Side-chain replacements in a minibinder designed against a bacterial GIY-YIG protein

The target was a bacterial GIY-YIG domain-containing protein, or possibly one domain of it: MNFEYIDKLIENCNLAKKAKPIKEFALDINDMSILDNIKNAIYIIEELNGDKQKTFENLKNYKNKKERACPKLNEPSKIMYVGSSKTNLKKRIKEHIGDGSKSTYSLQLKHWFKGEYKITIKIYDDISRNVLQLIEDNLSYQLKPAFGKQGANNKNS

The starting design was a helical minibinder of 64 residues: MKKLSYDEAVELARRLGRRFSRAQFAVMNDAEDYEFLRKVLRENGVEVDDPDLLEAMLRAFLDR

Structure prediction before any mutation:
Amino acid sequence: MNFEYIDKLIENCNLAKKAKPIKEFALDINDMSILDNIKNAIYIIEELNGDKQKTFENLKNYKNKKERACPKLNEPSKIMYVGSSKTNLKKRIKEHIGDGSKSTYSLQLKHWFKGEYKITIKIYDDISRNVLQLIEDNLSYQLKPAFGKQGANNKNS
Amino acid sequence: MKKLSYDEAVELARRLGRRFSRAQFAVMNDAEDYEFLRKVLRENGVEVDDPDLLEAMLRAFLDR
């Protein structure tokens, strides 16, 4: 029996476990030039000094208006979103801020959120899309963000 | 006919991606992901040269 498929999955999991960020920092949203040409990144968007229950209800209400594509609702958490970007991190972060297309699933922050937030960036070197996805899946499983997928499960209204 | 807005292109990619199993992509490398998306788009009369749009379409196609 040929185990090529299984061996590829095991290899990706091993690579994801061994991978470490080459750089990690908190983003200054007033100077996004640091994101120019950034690839292979994980990002964590976290509410600061707010009320996670109120924040959860506010996105729920905004999502119900169906004006812009919003992520899955989970449970209230100070960690709002965990995601990744393989190629254009700057564009992806701008999408979450609310400057992207209305059909692109993102937090849409400027359209409903009035609080403070922090974005932590973790940059990886030369890893495949599947390896980056496994790192994101594992982190979102651990952190239980209020919005978006937790682990590999991202399908919800 | 082949002139889609950004939003139309992303929604098309999302629709087309529903035809395929996620297990199929679990062992594809990055180049194979783009080649597969481009093949499906050509079968539907669509060609995309904008790399930012193509990346957004790939994300919607893979539903990640």
């Amino acid at each position: 029996m040929n185990f090529e498929y299984i061996d590829k999955l095991i290899e990706n999991c091993n690579l994801a476990k061994k991978a470490k960020p080459i750089k990690e920092f908190a983003l200054d949203i007033n100077d996004m030039s640091i994101l120019d040409n950034i690839k292979n990144a994980i990002y964590i968007i976290e509410e600061l000094n707010g009320d996670k229950q109120k924040t959860f209800e506010n996105l729920k209400n905004y999502k119900n208006k169906k004006e812009r594509a919003c992520p899955k609702l989970n449970e209230p958490s100070k960690i709002m979103y965990v995601g990744s970007s393989k190629t254009n991190l700057k564009k992806r972060i701008k999408e979450h801020i609310g400057d992207g297309s209305k059909s692109t699933y993102s937090l849409q922050l400027k359209h409903w959120f009035k609080g403070e937030y922090k974005i932590t960036i973790k940059i990886y070197d030369d890893i495949s899309r599947n390896v980056l996805q496994l790192i994101e899946d594992n982190l979102s499983y651990q952190l239980k963000p209020a919005f978006g997928k937790q682990g590999a499960n991202n399908k919800n209204s | 006919m082949k002139k889609l807005s950004y939003d139309e292109a992303v929604e098309l990619a999302r629709r087309l991606g529903r035809r395929f199993s996620r297990a199929q992509f679990a062992v594809m490398n990055d180049a194979e992901d783009y080649e597969f998306l481009r093949k499906v788009l050509r079968e539907n009369g669509v060609e995309v040269d904008d790399p930012d749009l193509l990346e957004a379409m790939l994300r919607a196609f893979l539903d990640r």

The site on the target comprised helical stretches around Tyr5 to Asn12, Lys91 to Glu95 and Arg129 to Gln133, a strand bearing Ser84 and Ser85, and loops that included Lys86 to Asn88 and Ser101 to Tyr105. All structures and binding effects were computed rather than measured, and may be mistaken. Each mutant was compared with the working design, the best obtained up to that point. At first this was the starting design, which could not be placed on the target with confidence.

The F25S/R59Q mutant was predicted to bind the target worse than the working design. It exchanged an aromatic ring in the binder's second helix and a positive charge in its fourth for neutral polar groups. Neither design had a reliable pose, so contacts could not explain the loss.

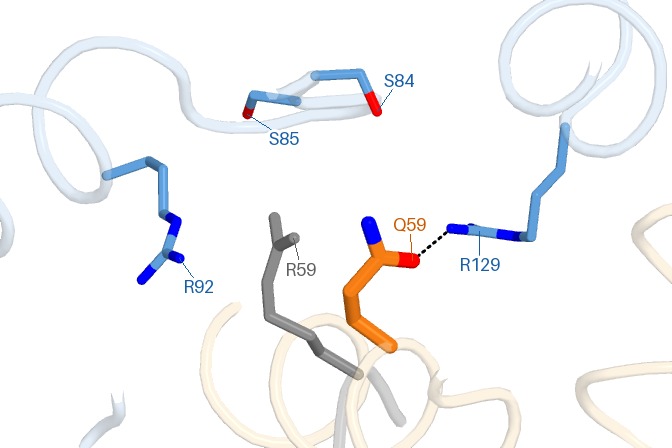
R59Q near target Ser84, Ser85, Arg92 and Arg129, with the old side chain gray, the new one orange and target residues blue. Here and below, any dashes link polar atoms that lie close in one sampled model; the discussion ignores those that don't recur across predictions.

R14K/V27F pushed predicted binding downward. It retained a positive charge in the first helix and added bulk to the second, but the binding mode remained uncertain and neither replacement could be singled out.

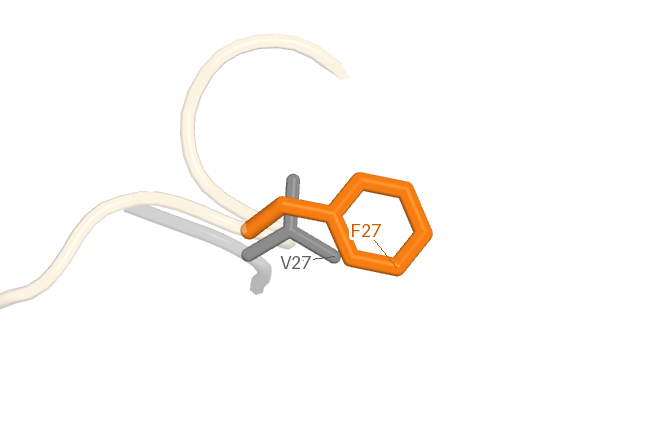
V27F, with the old binder laid onto the new pose and no target residue close enough to draw.

According to the model, A26H/E55Y probably lowered affinity. Aromatic rings took the place of a methyl group in the second helix and a carboxylate in the fourth, again without dependable contacts to interpret.

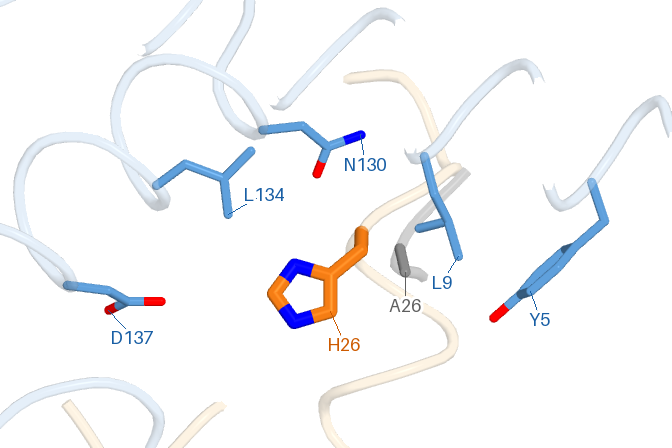
A26H near target Tyr5, Leu9, Asn130, Leu134 and Asp137.

In the computational screen, E55D was predicted to leave binding about the same. It shortened the side chain while preserving its charge. The pose stayed unresolved, and Glu55 was kept.

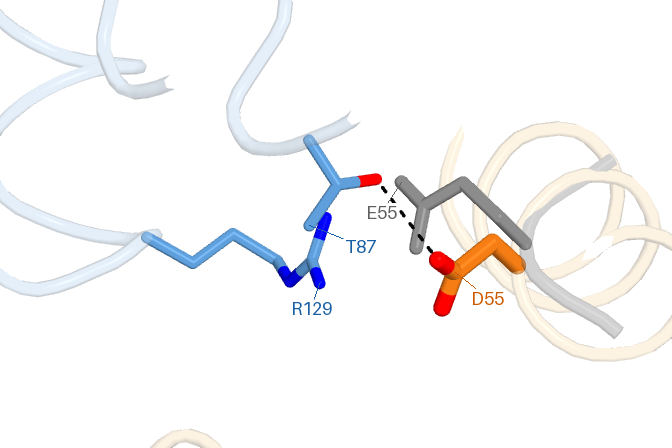
E55D near target Thr87 and Arg129.

The F25P/D63A mutant was expected to bind less well. Proline lacks a backbone amide hydrogen and may have disturbed the second helix, although a charge near the C terminus was removed at the same time and no trustworthy pose emerged.

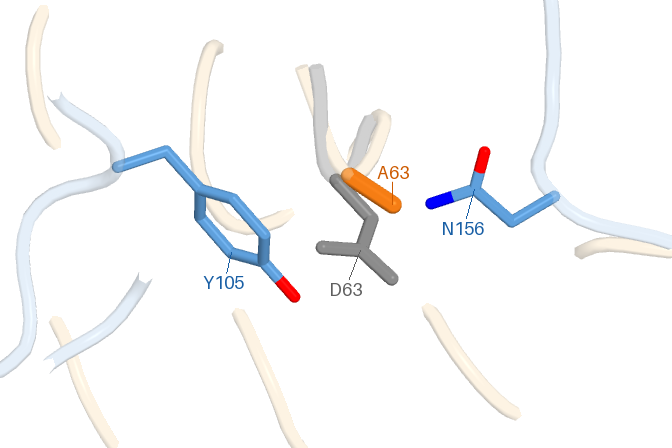
D63A near target Tyr105 and Asn156, with the old binder laid onto the new pose.

D52E/R64K moved predicted binding in neither direction. Both replacements conserved charge. Where no contacts could previously be assigned, Glu52 in the fourth helix now grazed target Lys91, and the terminal Lys64 brushed target Asn154 and Lys155. The pair was not adopted.

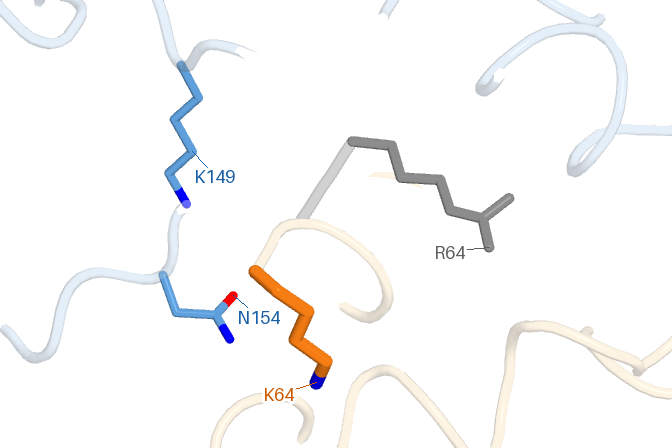
R64K near target Lys149 and Asn154, with the old binder laid onto the new pose.

By the model's estimate, Y6T/A23Y probably reduced affinity. The first helix lost an aromatic ring and the second gained one, but with the placement still uncertain the cause could not be traced.

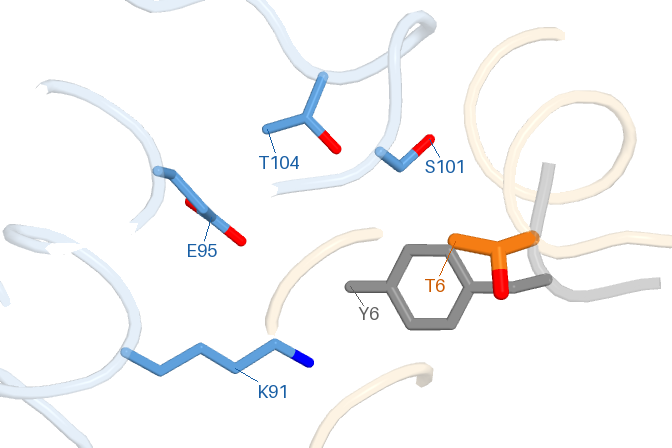
Y6T near target Lys91, Glu95, Ser101 and Thr104.

In the screen, A26H/E55Q was predicted to weaken binding, again with no reliable pose. Both mutants carrying His26 had now fared worse, but both had also lost the charge of Glu55, so either change might have been responsible.

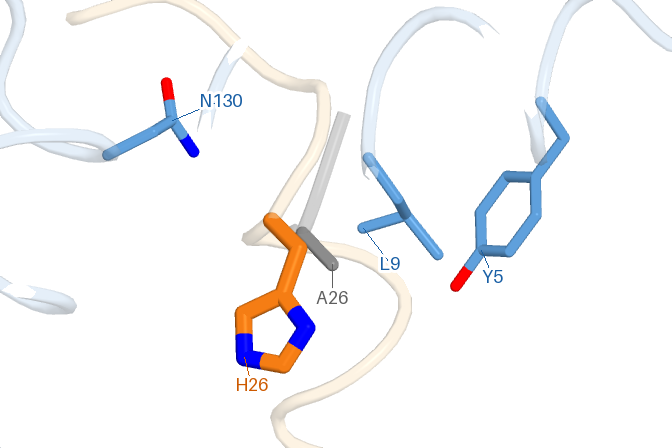
A26H near target Tyr5, Leu9 and Asn130.

The D33N/L62T mutant was predicted to bind more weakly. It neutralized an acid in the third helix and put a polar, β-branched residue in the fourth. The latter might have destabilized the helix, but there were no firm contacts to judge by.

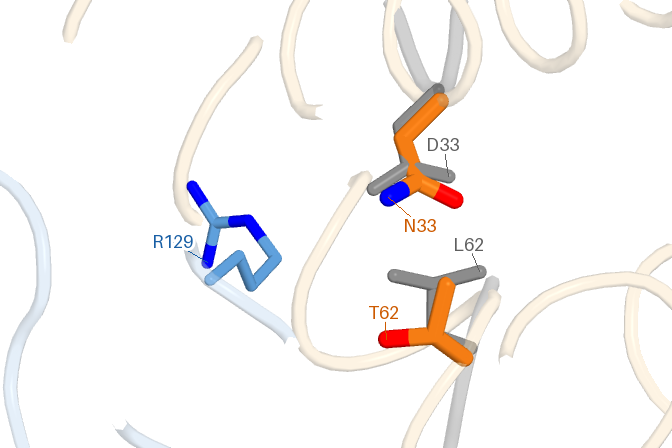
D33N/L62T near target Arg129.

V10I/R59E left predicted binding essentially where it was. Despite a larger side chain in the first helix and a charge reversal in the fourth, the pose remained undefined, and the starting sequence continued as the working design.

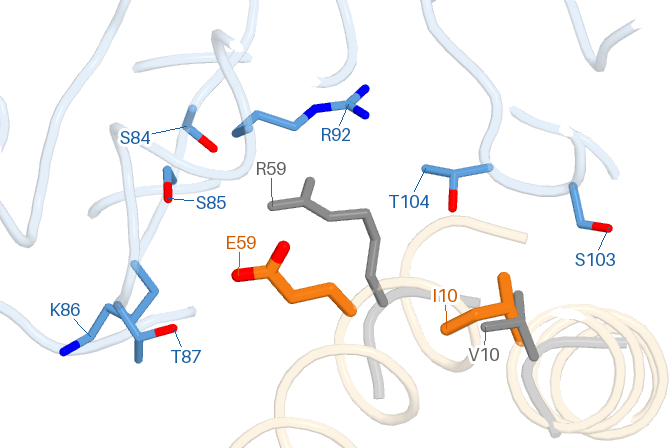
V10I/R59E near target Ser84 to Thr87, Arg92, Ser103 and Thr104.

According to the model, Y6E/E11R probably raised affinity greatly, and it became the working design. A defined pose appeared, with both replacements in the first helix contacting the target. Glu6 formed a salt bridge with target Lys91 and rested against Ser101, despite the like charge of target Glu95 nearby. Arg11 hydrogen-bonded to target Ser103. An acid facing the lysine and a long donor reaching the loop plausibly anchored this helix, although their contributions were not separated.

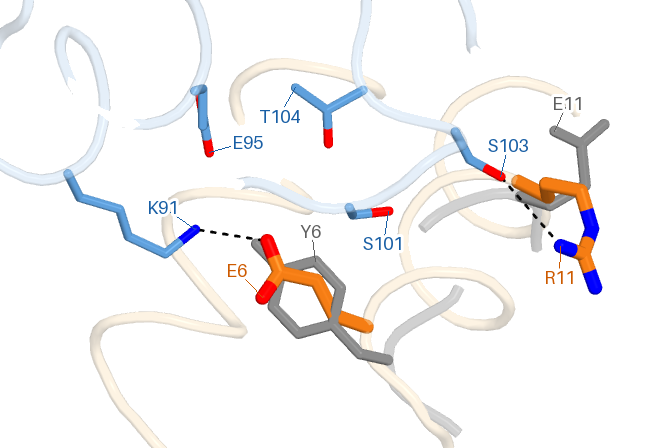
Y6E/E11R near target Lys91, Glu95, Ser101, Ser103 and Thr104.

In the screen, R11Y/A26Q was predicted to weaken binding. Tyr11 kept no steady contact in place of the arginine's bond to target Ser103. Ala26 had bonded through its backbone to target Asn12 and Asn130, whereas Gln26 bonded to Asn12, Asn130 and Gln133 and lay against Leu134. The pose shifted, giving binder Arg22 a salt bridge with target Asp137 but breaking the links from binder Glu6, Asp7 and Ala23 to target Lys91, Ser103 and Tyr5, respectively. The new contacts apparently did not compensate for the old.

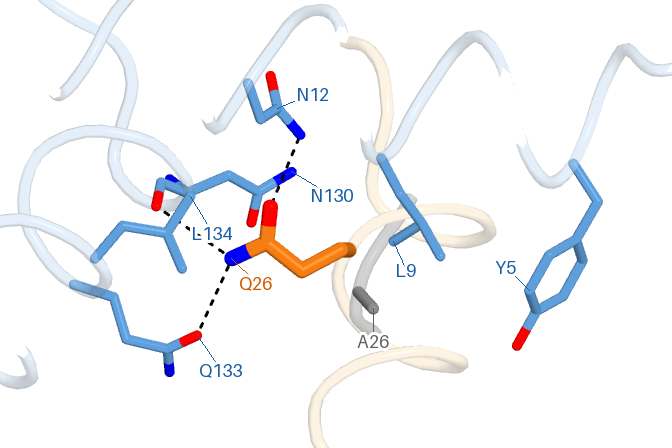
A26Q near target Tyr5, Leu9, Asn12, Asn130, Gln133 and Leu134.

The R59Q/R64Q mutant was predicted to bind worse. Arg59 had donated a hydrogen bond to the backbone of target Ser84 and lain against Arg92 despite their shared charge, whereas Gln59 held no lasting contact. Gln64 only skimmed target Asn154 and Lys155, where Arg64 had had no stable partner. Binder Asp52 also lost its bond to target Asn88, although binder Arg22 and Glu55 gained links to target Asp137 and Thr87. Arginine's reach may have mattered in this pose, though reversing its charge alongside V10I had made little difference before a pose was established.

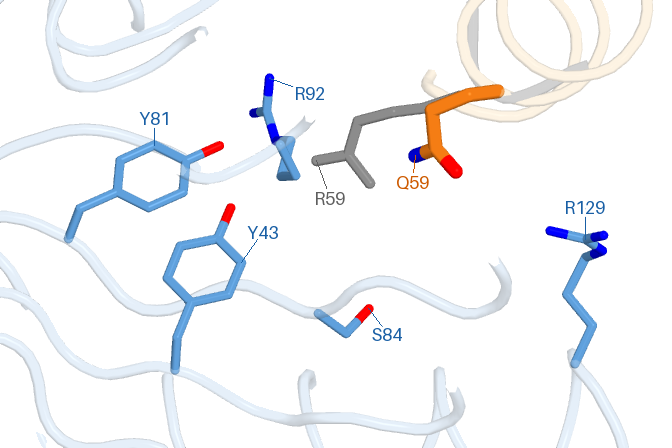
R59Q near target Tyr43, Tyr81, Ser84, Arg92 and Arg129.

V10Q/D30Q drove predicted binding sharply downward. Val10 had rested against target Ser103. Asp30, in the third helix, had formed a salt bridge with target Lys86, packed against Ser128 and Arg129, and bonded to the Arg129 backbone. With a nonpolar contact and a charge altered together, the mutant no longer had a reliable pose.

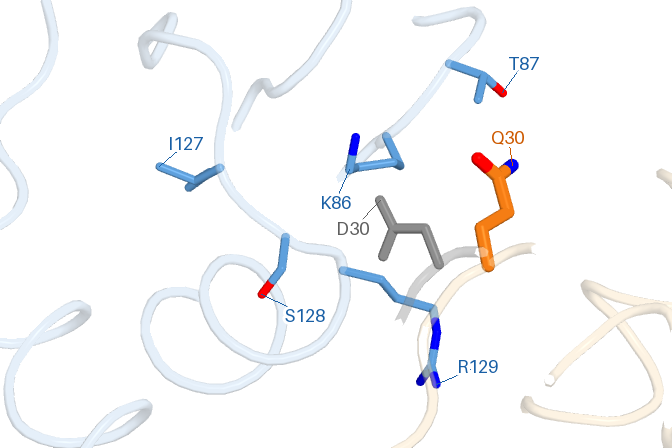
D30Q near target Lys86, Thr87, Ile127, Ser128 and Arg129.

By the model's estimate, D30H probably lowered affinity severely. The aspartate's contacts with target Lys86, Ser128 and Arg129 disappeared, and in a shifted pose His30 instead touched target Leu134 and bonded through its backbone to Asn12. Backbone bonds from the binder's second helix to target Tyr5, Asn12 and Asn130 were lost, and new contacts elsewhere did not make up for them. This single replacement suggested that the basic patch needed a compact acid, which neither histidine nor glutamine supplied.

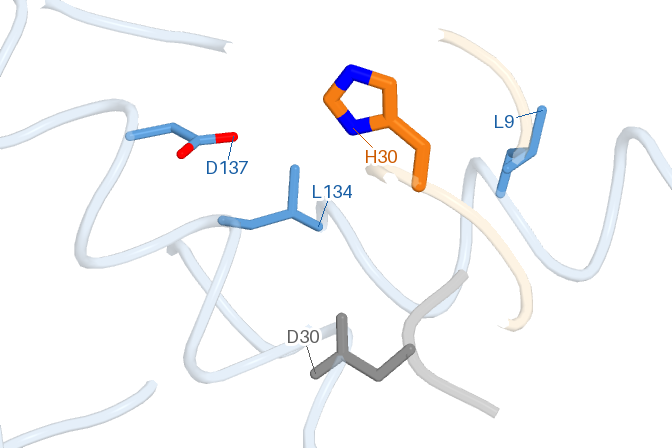
D30H near target Leu9, Leu134 and Asp137, with the old binder laid onto the new pose.

In the screen, D7K/R11M was predicted to weaken binding greatly. Asp7 had hydrogen-bonded to target Ser101 and to the backbone of Lys102 and Ser103, while Arg11 had bonded to Ser103. Lysine cannot accept bonds from backbone amides as aspartate does, and methionine lacks arginine's donors. Together the replacements probably released this loop, and the mutant could not be placed confidently.

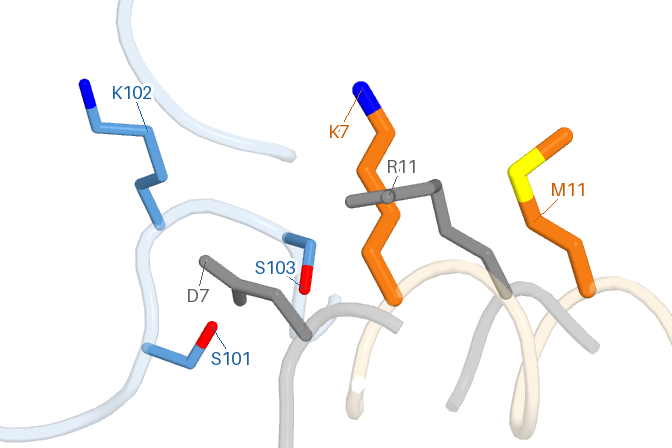
D7K/R11M near target Ser101, Lys102 and Ser103.

The F25A mutant was predicted to bind better and became the working design. Ala25 retained the backbone hydrogen bond to target Asn130, the only contact Phe25 had made, and binder Arg64 gained a bond to the same asparagine. The ring therefore seemed dispensable. Alanine may have supported the helix better than the serine and proline tried earlier, but those had come with other replacements, and the local contacts did not explain the gain.

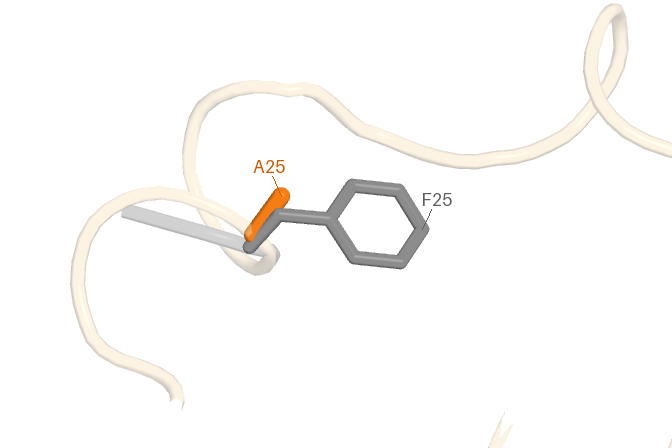
F25A, with no target residue close enough to draw.

A23S/Y34E pushed predicted binding upward, and both replacements were carried forward. Ser23 kept the backbone bond that alanine had made to target Tyr5. In the third helix, the hydrogen bond from Tyr34 to target Arg129 gave way to packing and a salt bridge from Glu34, and binder Asp30 gained a salt bridge to the same arginine. Better charge complementarity was the likely explanation, although Y34E was never tested alone.

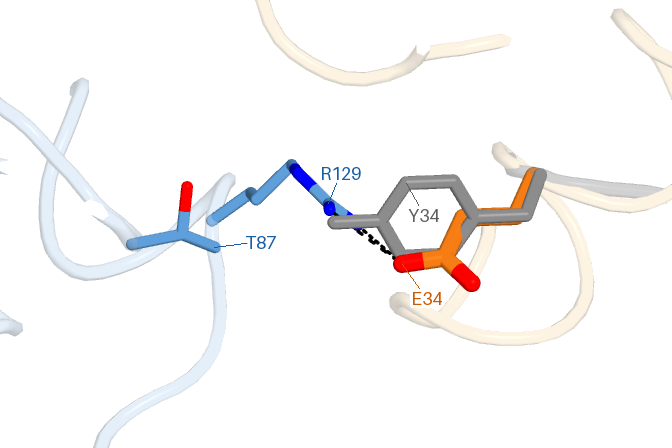
Y34E near target Thr87 and Arg129.

According to the model, L58P probably reduced affinity drastically. Leu58 had packed against target Arg129, and with proline no dependable pose remained. The replacement probably both removed this packing and distorted the fourth helix.

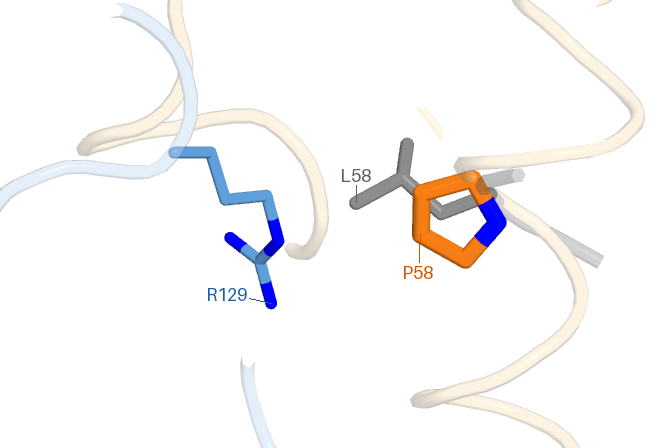
L58P near target Arg129, with the mutant laid onto the earlier design's pose.

The best design overall carried Y6E/E11R/A23S/F25A/Y34E, had a confidently modelled interface and was predicted to bind far better than the start: MKKLSEDEAVRLARRLGRRFSRSQAAVMNDAEDEEFLRKVLRENGVEVDDPDLLEAMLRAFLDR

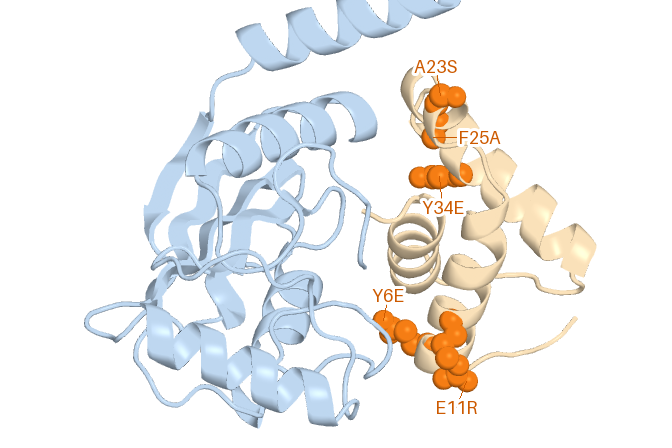
The final complex, with the target pale blue, the binder pale orange and side chains that differ from the start shown as orange spheres.

Taken together, the predictions favored acidic side chains facing the target's basic residues. Binder Asp30, the position best supported by a single replacement, paired with target Lys86 and Arg129. Binder Glu34 and Glu55 also formed salt bridges with Arg129, while Leu58 provided nonpolar packing against it. In the first helix, the favored arrangement was an acid at position 6 for target Lys91, and Asp7, Val10 and Arg14 to hold the Ser101 to Tyr105 loop. Arg11 belonged to the favored sequence too, although its bond to Ser103 was absent from the final model.

The second helix bonded to target Tyr5, Asn12 and Asn130 through its backbone, which appeared to suit small residues at binder positions 23, 25 and 26, while Val27 packed against target Tyr5, Lys8 and Leu9. Binder Asp52, Arg59 and Arg64 added hydrogen bonds to target Asn88, the Ser84 backbone and Asn130, respectively. The predictions argued most directly against losing the acid at position 30 or placing proline at position 58. On the weaker evidence of paired replacements, they also disfavored bulk at positions 23, 26 and 27, lysine at position 7, and the loss of arginine at positions 11 and 59 once the pose had formed.